# Minibinder variants against a DjlA N-terminal domain-containing protein

The target was a co-chaperone DjlA N-terminal domain-containing protein from Bacteroidota.

Target sequence: MTDKERLYEHMGELIYAIAMADGKIQKEEQDAIDEILKNHKWASNIKWSFDYEKEHHHTVREVYHKVMSYCIAHGPSEEYVEFVDVMIRVADASNGIDEDEYALINEFSYKLSEHFQGDLDKLH

Starting binder: MARLRRLIRRLRRLVDEKVAAGDRSAAAAREVYDLLAEVVAEYRAVMEEVEREERGERPGGRRQ

In silico complex, binder last:
Amino acid sequence: MTDKERLYEHMGELIYAIAMADGKIQKEEQDAIDEILKNHKWASNIKWSFDYEKEHHHTVREVYHKVMSYCIAHGPSEEYVEFVDVMIRVADASNGIDEDEYALINEFSYKLSEHFQGDLDKLH
Amino acid sequence: MARLRRLIRRLRRLVDEKVAAGDRSAAAAREVYDLLAEVVAEYRAVMEEVEREERGERPGGRRQ
């Protein structure tokens, strides 16, 4: 499995975590997910991973922590910006971003910035 | 590198301000997103420059 395939499997996991933040996937969120997958080069990897997490009923926090650990271990890529974009698109699909979804989106951005700062500090 | 440190500080401050204000709007999330995109782009530029400097700082590898 290539690095890109692994990366986009993590996108599917992240989409699952944000969509399930309140305990269920709303219709509007599912519609947004379907639109994200439409014509996406990596749609099969994203969908497979999303469906896997949905079938196995892992906790949202477990899935989120797995994705965050991967991003920290592998350093930033432009795809991490895409990760935040898709989180917002799914969270905003219903009428407004709820508190649980907002917390996950901001925590992801904040933790990445902490990792970036740590890398800079190592450079002198 | 100074620009990157400044961008990271701005990102953290922006997130803190939105949380403190209780601003959960899509517009607020998009502000954070836009700034994160600048941070990631600058981080990549810095790390690419560091990698080039490290290759140029390996003269010992040519002694053998």

All structures and effects on binding were computed, not measured.

## Trial 1: L11N+L36M

L11N+L36M was predicted to make the binder less potent than the starting design, which remained the current lead. Binder Leu36 had rested against target Val84 and Ser109, while binder Leu11 had grazed Ser109 and Ser113. The variant could not be placed reliably, and either mutation might have been responsible.

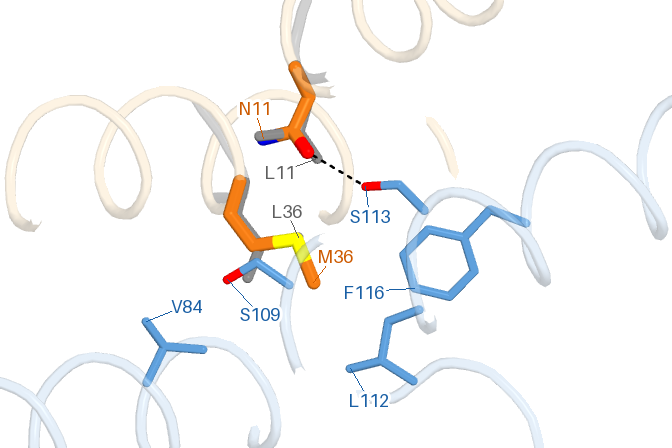
L11N+L36M, with old side chains gray, new ones orange and target residues, including Val84, Ser109 and Ser113, blue. Only one of the repeated predictions is pictured each time, with dashes for its possible hydrogen bonds; the description keeps to bonds found in a majority of the models.

## Trial 2: A29I

When binding was modelled, A29I hurt it. Binder Ala29 had sat against target Ile88, and no dependable binding position emerged with isoleucine. A side chain branching so near the backbone may have fitted poorly there, and alanine stayed.

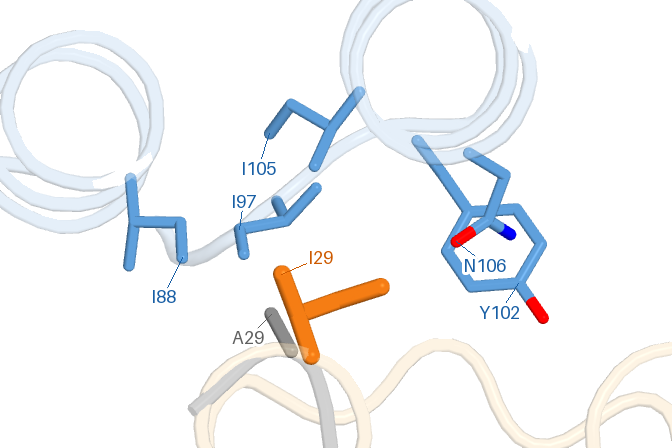
A29I among target Ile88, Tyr102 and Ile105.

## Trial 3: L11I

L11I probably made no difference to predicted binding and was not kept. Binder Leu11 had brushed target Ser109 and Ser113; isoleucine brushed only Ser113. Binder Arg12 also lost its hydrogen bonds to that serine, suggesting that they contributed little.

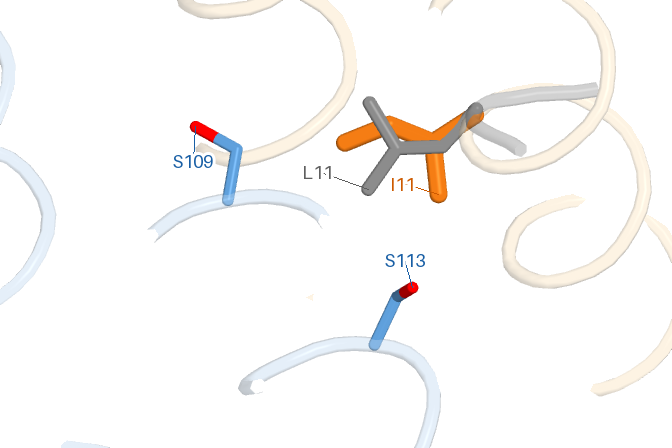
L11I beside target Ser109 and Ser113.

## Trial 4: R12N

Against the current lead, the computed outcome for R12N was a wash. Binder Arg12 had lain along target Tyr110, Ser113, Glu114 and Gln117, hydrogen bonding to the side chain and backbone of Ser113. The shorter asparagine kept only the side-chain bond, so the wider contacts seemed dispensable in this design. Arginine stayed.

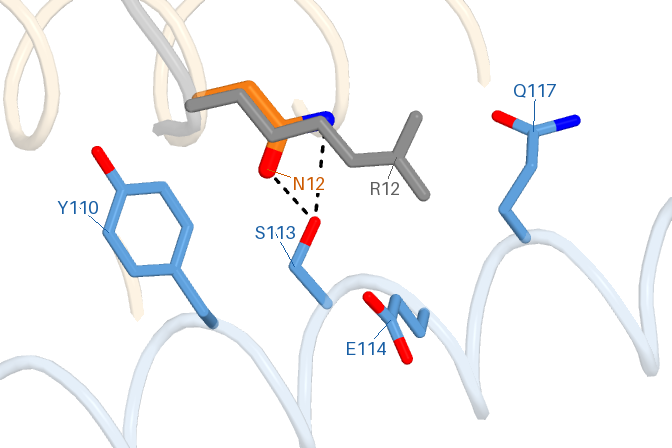
R12N with target Tyr110, Ser113, Glu114 and Gln117.

## Trial 5: Y43K

Incorporating Y43K was expected to reduce affinity. Binder Tyr43 had contacted target Pro76, Phe116 and Asp119, with a hydrogen bond to the aspartate. The lysine variant had no reliable placement and was dropped; its charge may have been unwelcome beside the nonpolar proline and phenylalanine.

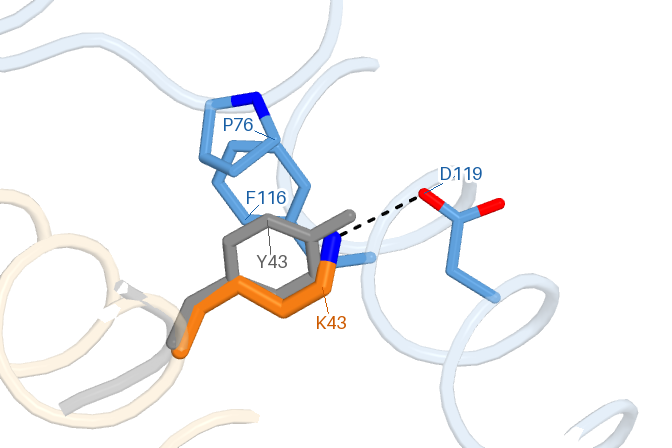
Y43K near target Pro76, Phe116 and Asp119.

## Trial 6: D16A+Y43M

In a word, the prediction for D16A+Y43M was worse. Binder Asp16 had only skimmed target Tyr110, whereas binder Tyr43 had engaged Pro76, Phe116 and Asp119. The new complex was too uncertain to explain the loss or assign it to either mutation, and the current lead stood.

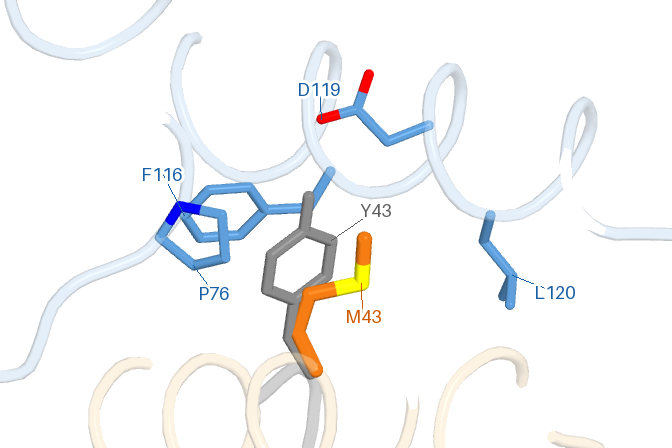
Y43M near target Pro76, Phe116, Asp119 and Leu120.

## Trial 7: I8N

I8N was predicted to leave the binder about as potent as the current lead. Binder Ile8 had leaned on target Phe116 and Gln117, but asparagine met these and Ser113 only lightly. A hydrophobic side chain therefore appeared unnecessary here, though the mutation was not adopted.

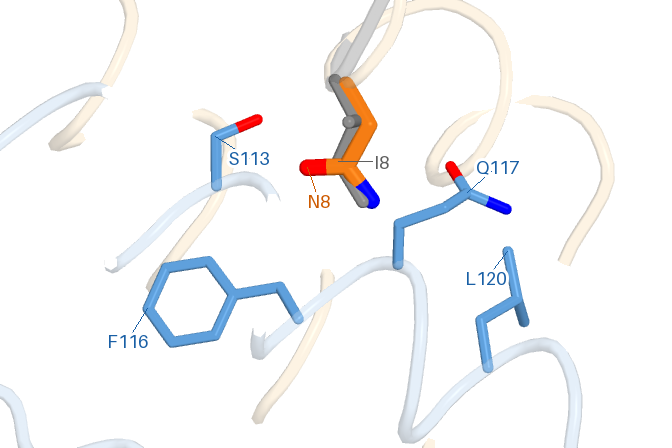
I8N facing target Ser113, Phe116 and Gln117.

## Trial 8: L4M+V40I

Binding was computed for L4M+V40I, which neither helped nor hurt. Binder Met4 met target Leu120 as leucine had, and binder Ile40 kept valine's contact with target Val81 but not Phe116. These exchanges preserved hydrophobic character, which may explain the tolerance. Neither was carried forward.

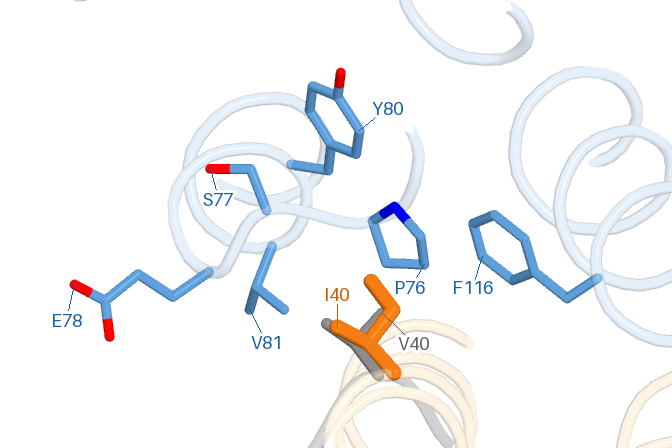
V40I with target Tyr80, Val81 and Phe116.

## Trial 9: L4P+I8S

L4P+I8S probably left modelled binding unchanged and was set aside. Binder Pro4 retained the contact with target Leu120. Binder Ser8 gave up target Phe116, stayed against Gln117 and hydrogen bonded to Glu114. Proline usually disrupts helices, but it may have been tolerated so near the start of the first one.

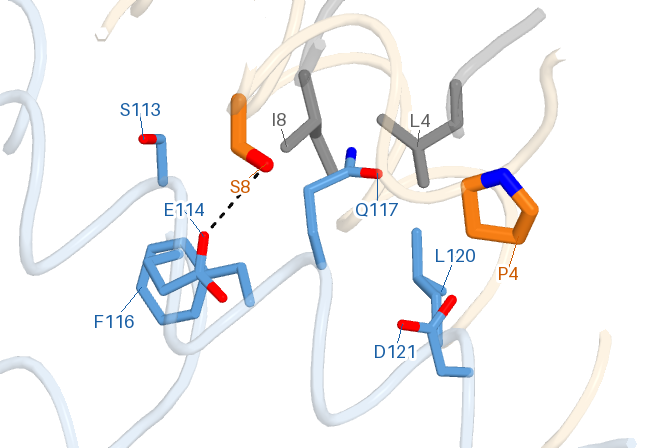
L4P+I8S alongside target Glu114, Gln117 and Leu120.

## Trial 10: Y33L

The predicted outcome for Y33L was a gain, and this variant became the current lead. Binder Leu33 touched the same target residues as tyrosine: Val81, Val84, Asp85 and Ile88. Elsewhere, binder Arg24 gained a hydrogen bond to the backbone of target Ile97. A smaller aliphatic side chain may have suited this largely hydrophobic helical face, although its unchanged partners did not explain the gain.

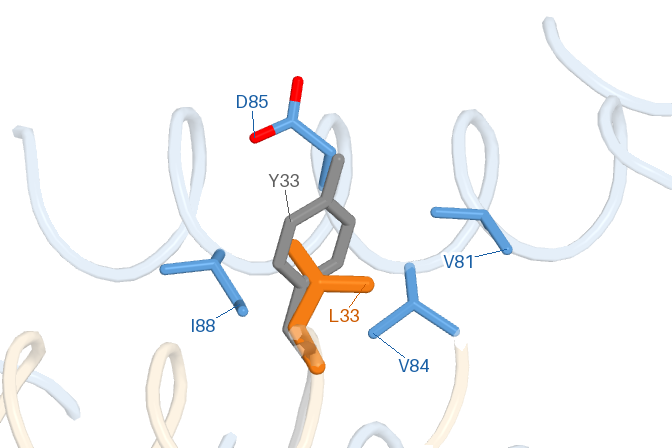
Y33L against target Val81, Val84, Asp85 and Ile88.

## Trial 11: L36F+R44I

Incorporating L36F+R44I was expected to boost affinity, and both mutations joined Y33L in the current lead. Binder Phe36 kept leucine's contacts with target Val84 and Ser109 and also reached Tyr80. Binder Ile44 traded arginine's salt bridge to target Glu78 for packing against Pro76, Ser77 and Glu78, and binder Arg12 gained a hydrogen bond to target Tyr110. Broader packing plausibly outweighed the lost charge pair, but neither mutation was tried alone.

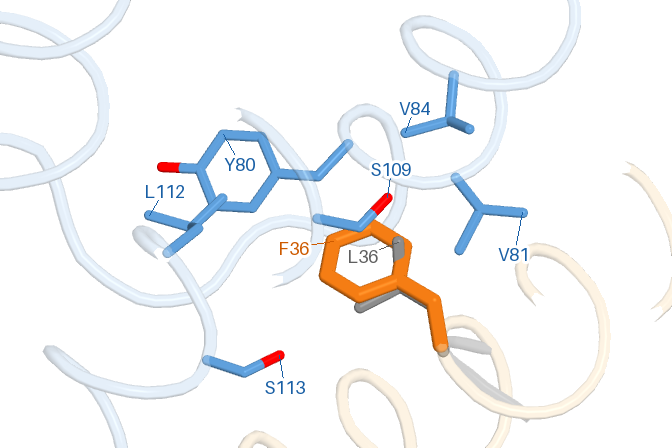
L36F among target Tyr80, Val84 and Ser109.

## Trial 12: R12Q

Put briefly, the prediction for R12Q was far worse, and it was rejected. Binder Arg12 had lain against target Tyr110 and hydrogen bonded to it, whereas glutamine made no lasting contact. The binder shifted, losing contacts with target Leu120 and Asp121, while its Arg3 formed salt bridges with target Glu78, Glu79 and Glu82. Since asparagine had been tolerated earlier, arginine may have become important only in the altered interface.

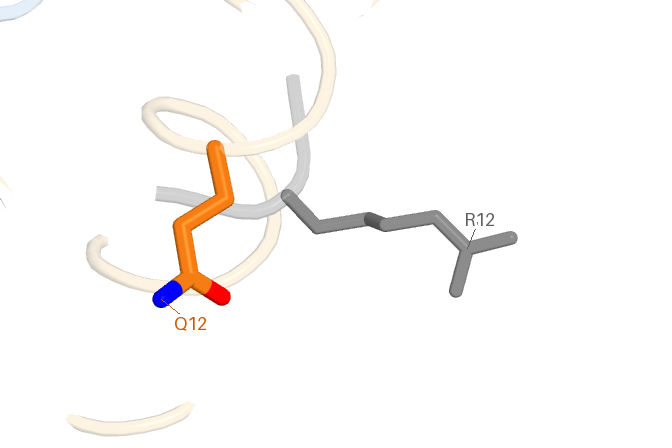
R12Q, with the previous binder superimposed on the new pose and no target residue near enough to draw.

## Trial 13: L11S+V32K

L11S+V32K was predicted to render the binder far less potent than the current lead and was discarded. Binder Leu11 had grazed target Ser109 and Ser113, and binder Val32 had grazed Asn106 and Ser109. Such light contacts did not explain the loss, and the variant had no trustworthy placement. The polar replacements might have disturbed packing between the binder's own helices.

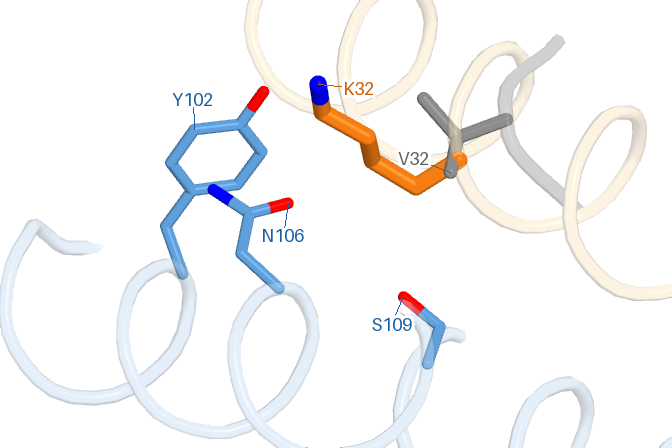
V32K near target Tyr102, Asn106 and Ser109.

## Trial 14: A29F+R30L

When binding was computed, A29F+R30L hurt it, so neither mutation was kept. Binder Phe29 reached beyond alanine's partner, target Ile88, to Tyr102, Ile105 and Asn106. Binder Leu30, however, lost both arginine's salt bridge to target Asp85 and its contact with Ile88. The hydrogen bond from binder Arg12 to target Tyr110 also disappeared. Crowding at position 29, the lost charge pair or both could have been responsible.

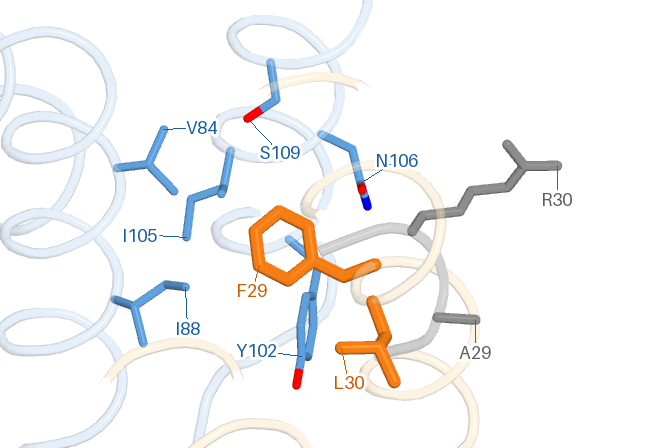
A29F+R30L near target Ile88, Tyr102, Ile105 and Asn106, with the previous binder superimposed on the new pose.

## Trial 15: Y43A

Y43A probably improved binding, according to the prediction, and entered the current lead. Binder Ala43 still met target Pro76 and Phe116 but gave up Asp119, including the hydrogen bond. Binder Met1, Arg5 and Leu11 gained contacts with target Asp121, Gln117 and Tyr110, respectively, while binder Leu4 left Leu120. A small side chain may have let the binder settle in a way that the longer tyrosine, lysine and methionine did not, although the last two were tried in an earlier design.

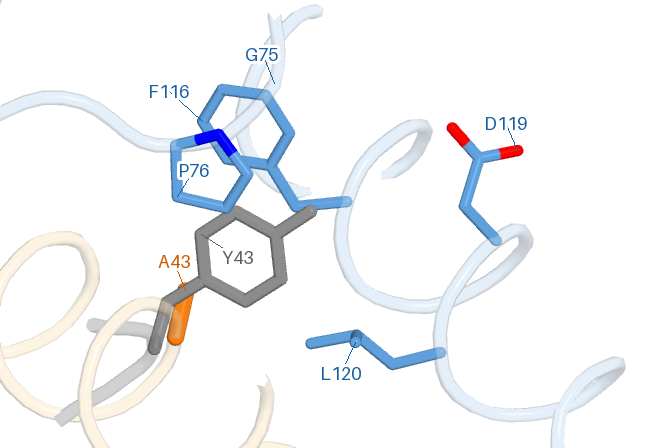
Y43A beside target Pro76, Phe116 and Asp119.

## Trial 16: R24H

Compared with the current lead, R24H was a predicted wash and was not retained. Like arginine, binder His24 contacted target Glu99 and Tyr102 and hydrogen bonded to the backbone of Ile97. An added contact with target Asp98 brought no evident benefit, so either side chain seemed adequate in this binder loop.

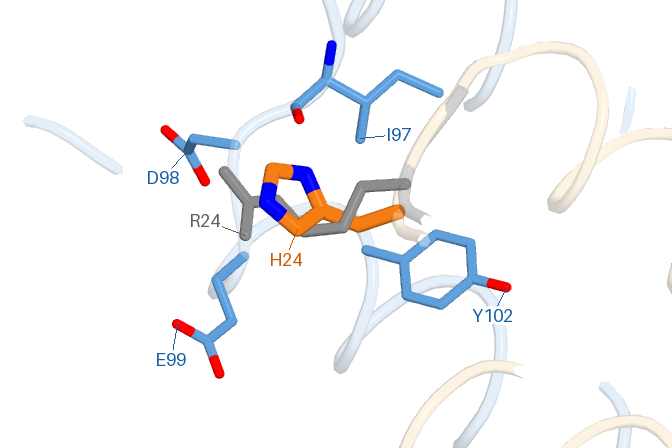
R24H with target Ile97, Asp98, Glu99 and Tyr102.

## Trial 17: A37G

Incorporating A37G was not expected to alter affinity. Removing the methyl group of binder Ala37 reduced its contact with target Val81 to a light touch. Binder Leu33 and Val40 also covered that valine, perhaps making the methyl redundant. Alanine stayed.

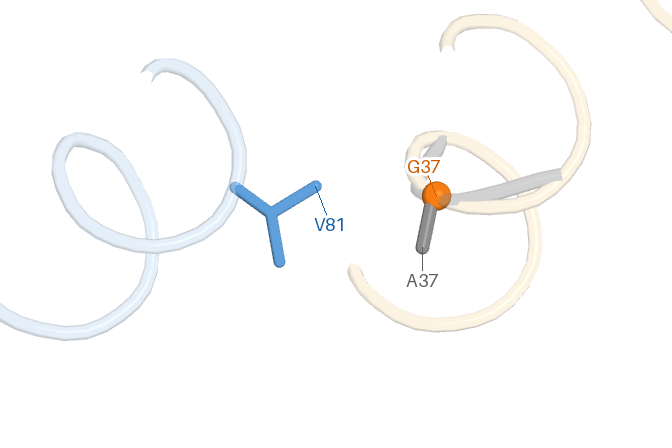
A37G opposite target Val81.

## What the target wanted from a binder

The best design carried Y33L+L36F+Y43A+R44I. It was predicted to bind far better than the start, with a confidently modelled interface.

Final binder: MARLRRLIRRLRRLVDEKVAAGDRSAAAAREVLDLFAEVVAEAIAVMEEVEREERGERPGGRRQ

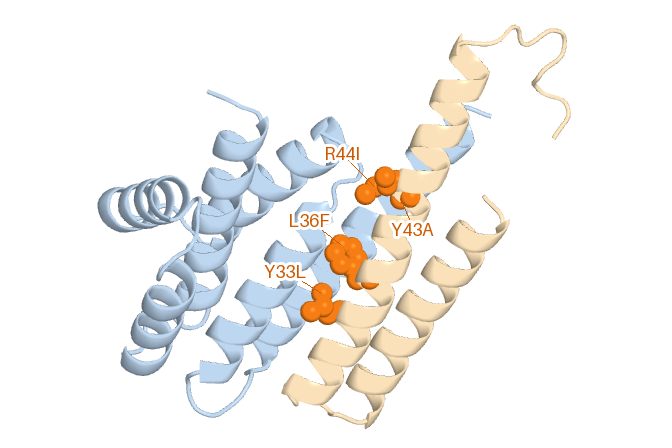
The final complex, with the target pale blue, the binder pale orange and side chains differing from the start as orange spheres.

The predictions favored a hydrophobic face on the binder's second helix, with side chains sized to their sites. Leucine at 33 suited target Val81, Val84 and Ile88, and alanine at 43 suited Pro76 and Phe116. Phenylalanine at 36 and isoleucine at 44 were favored as a pair, reaching target Tyr80 and the stretch from Pro76 to Glu78. The predictions also favored keeping binder Arg12 against target Tyr110 in the later interface. Less certainly, because the evidence came from paired mutations, they supported binder Arg30 opposite target Asp85 and hydrophobic residues at binder positions 11 and 32.

Binder positions 4, 8, 24, 37 and 40 tolerated the substitutions tried. The changes to avoid, by prediction, were added bulk at 29, long flexible side chains at 43, glutamine at 12, and polar residues at 11 and 32 together.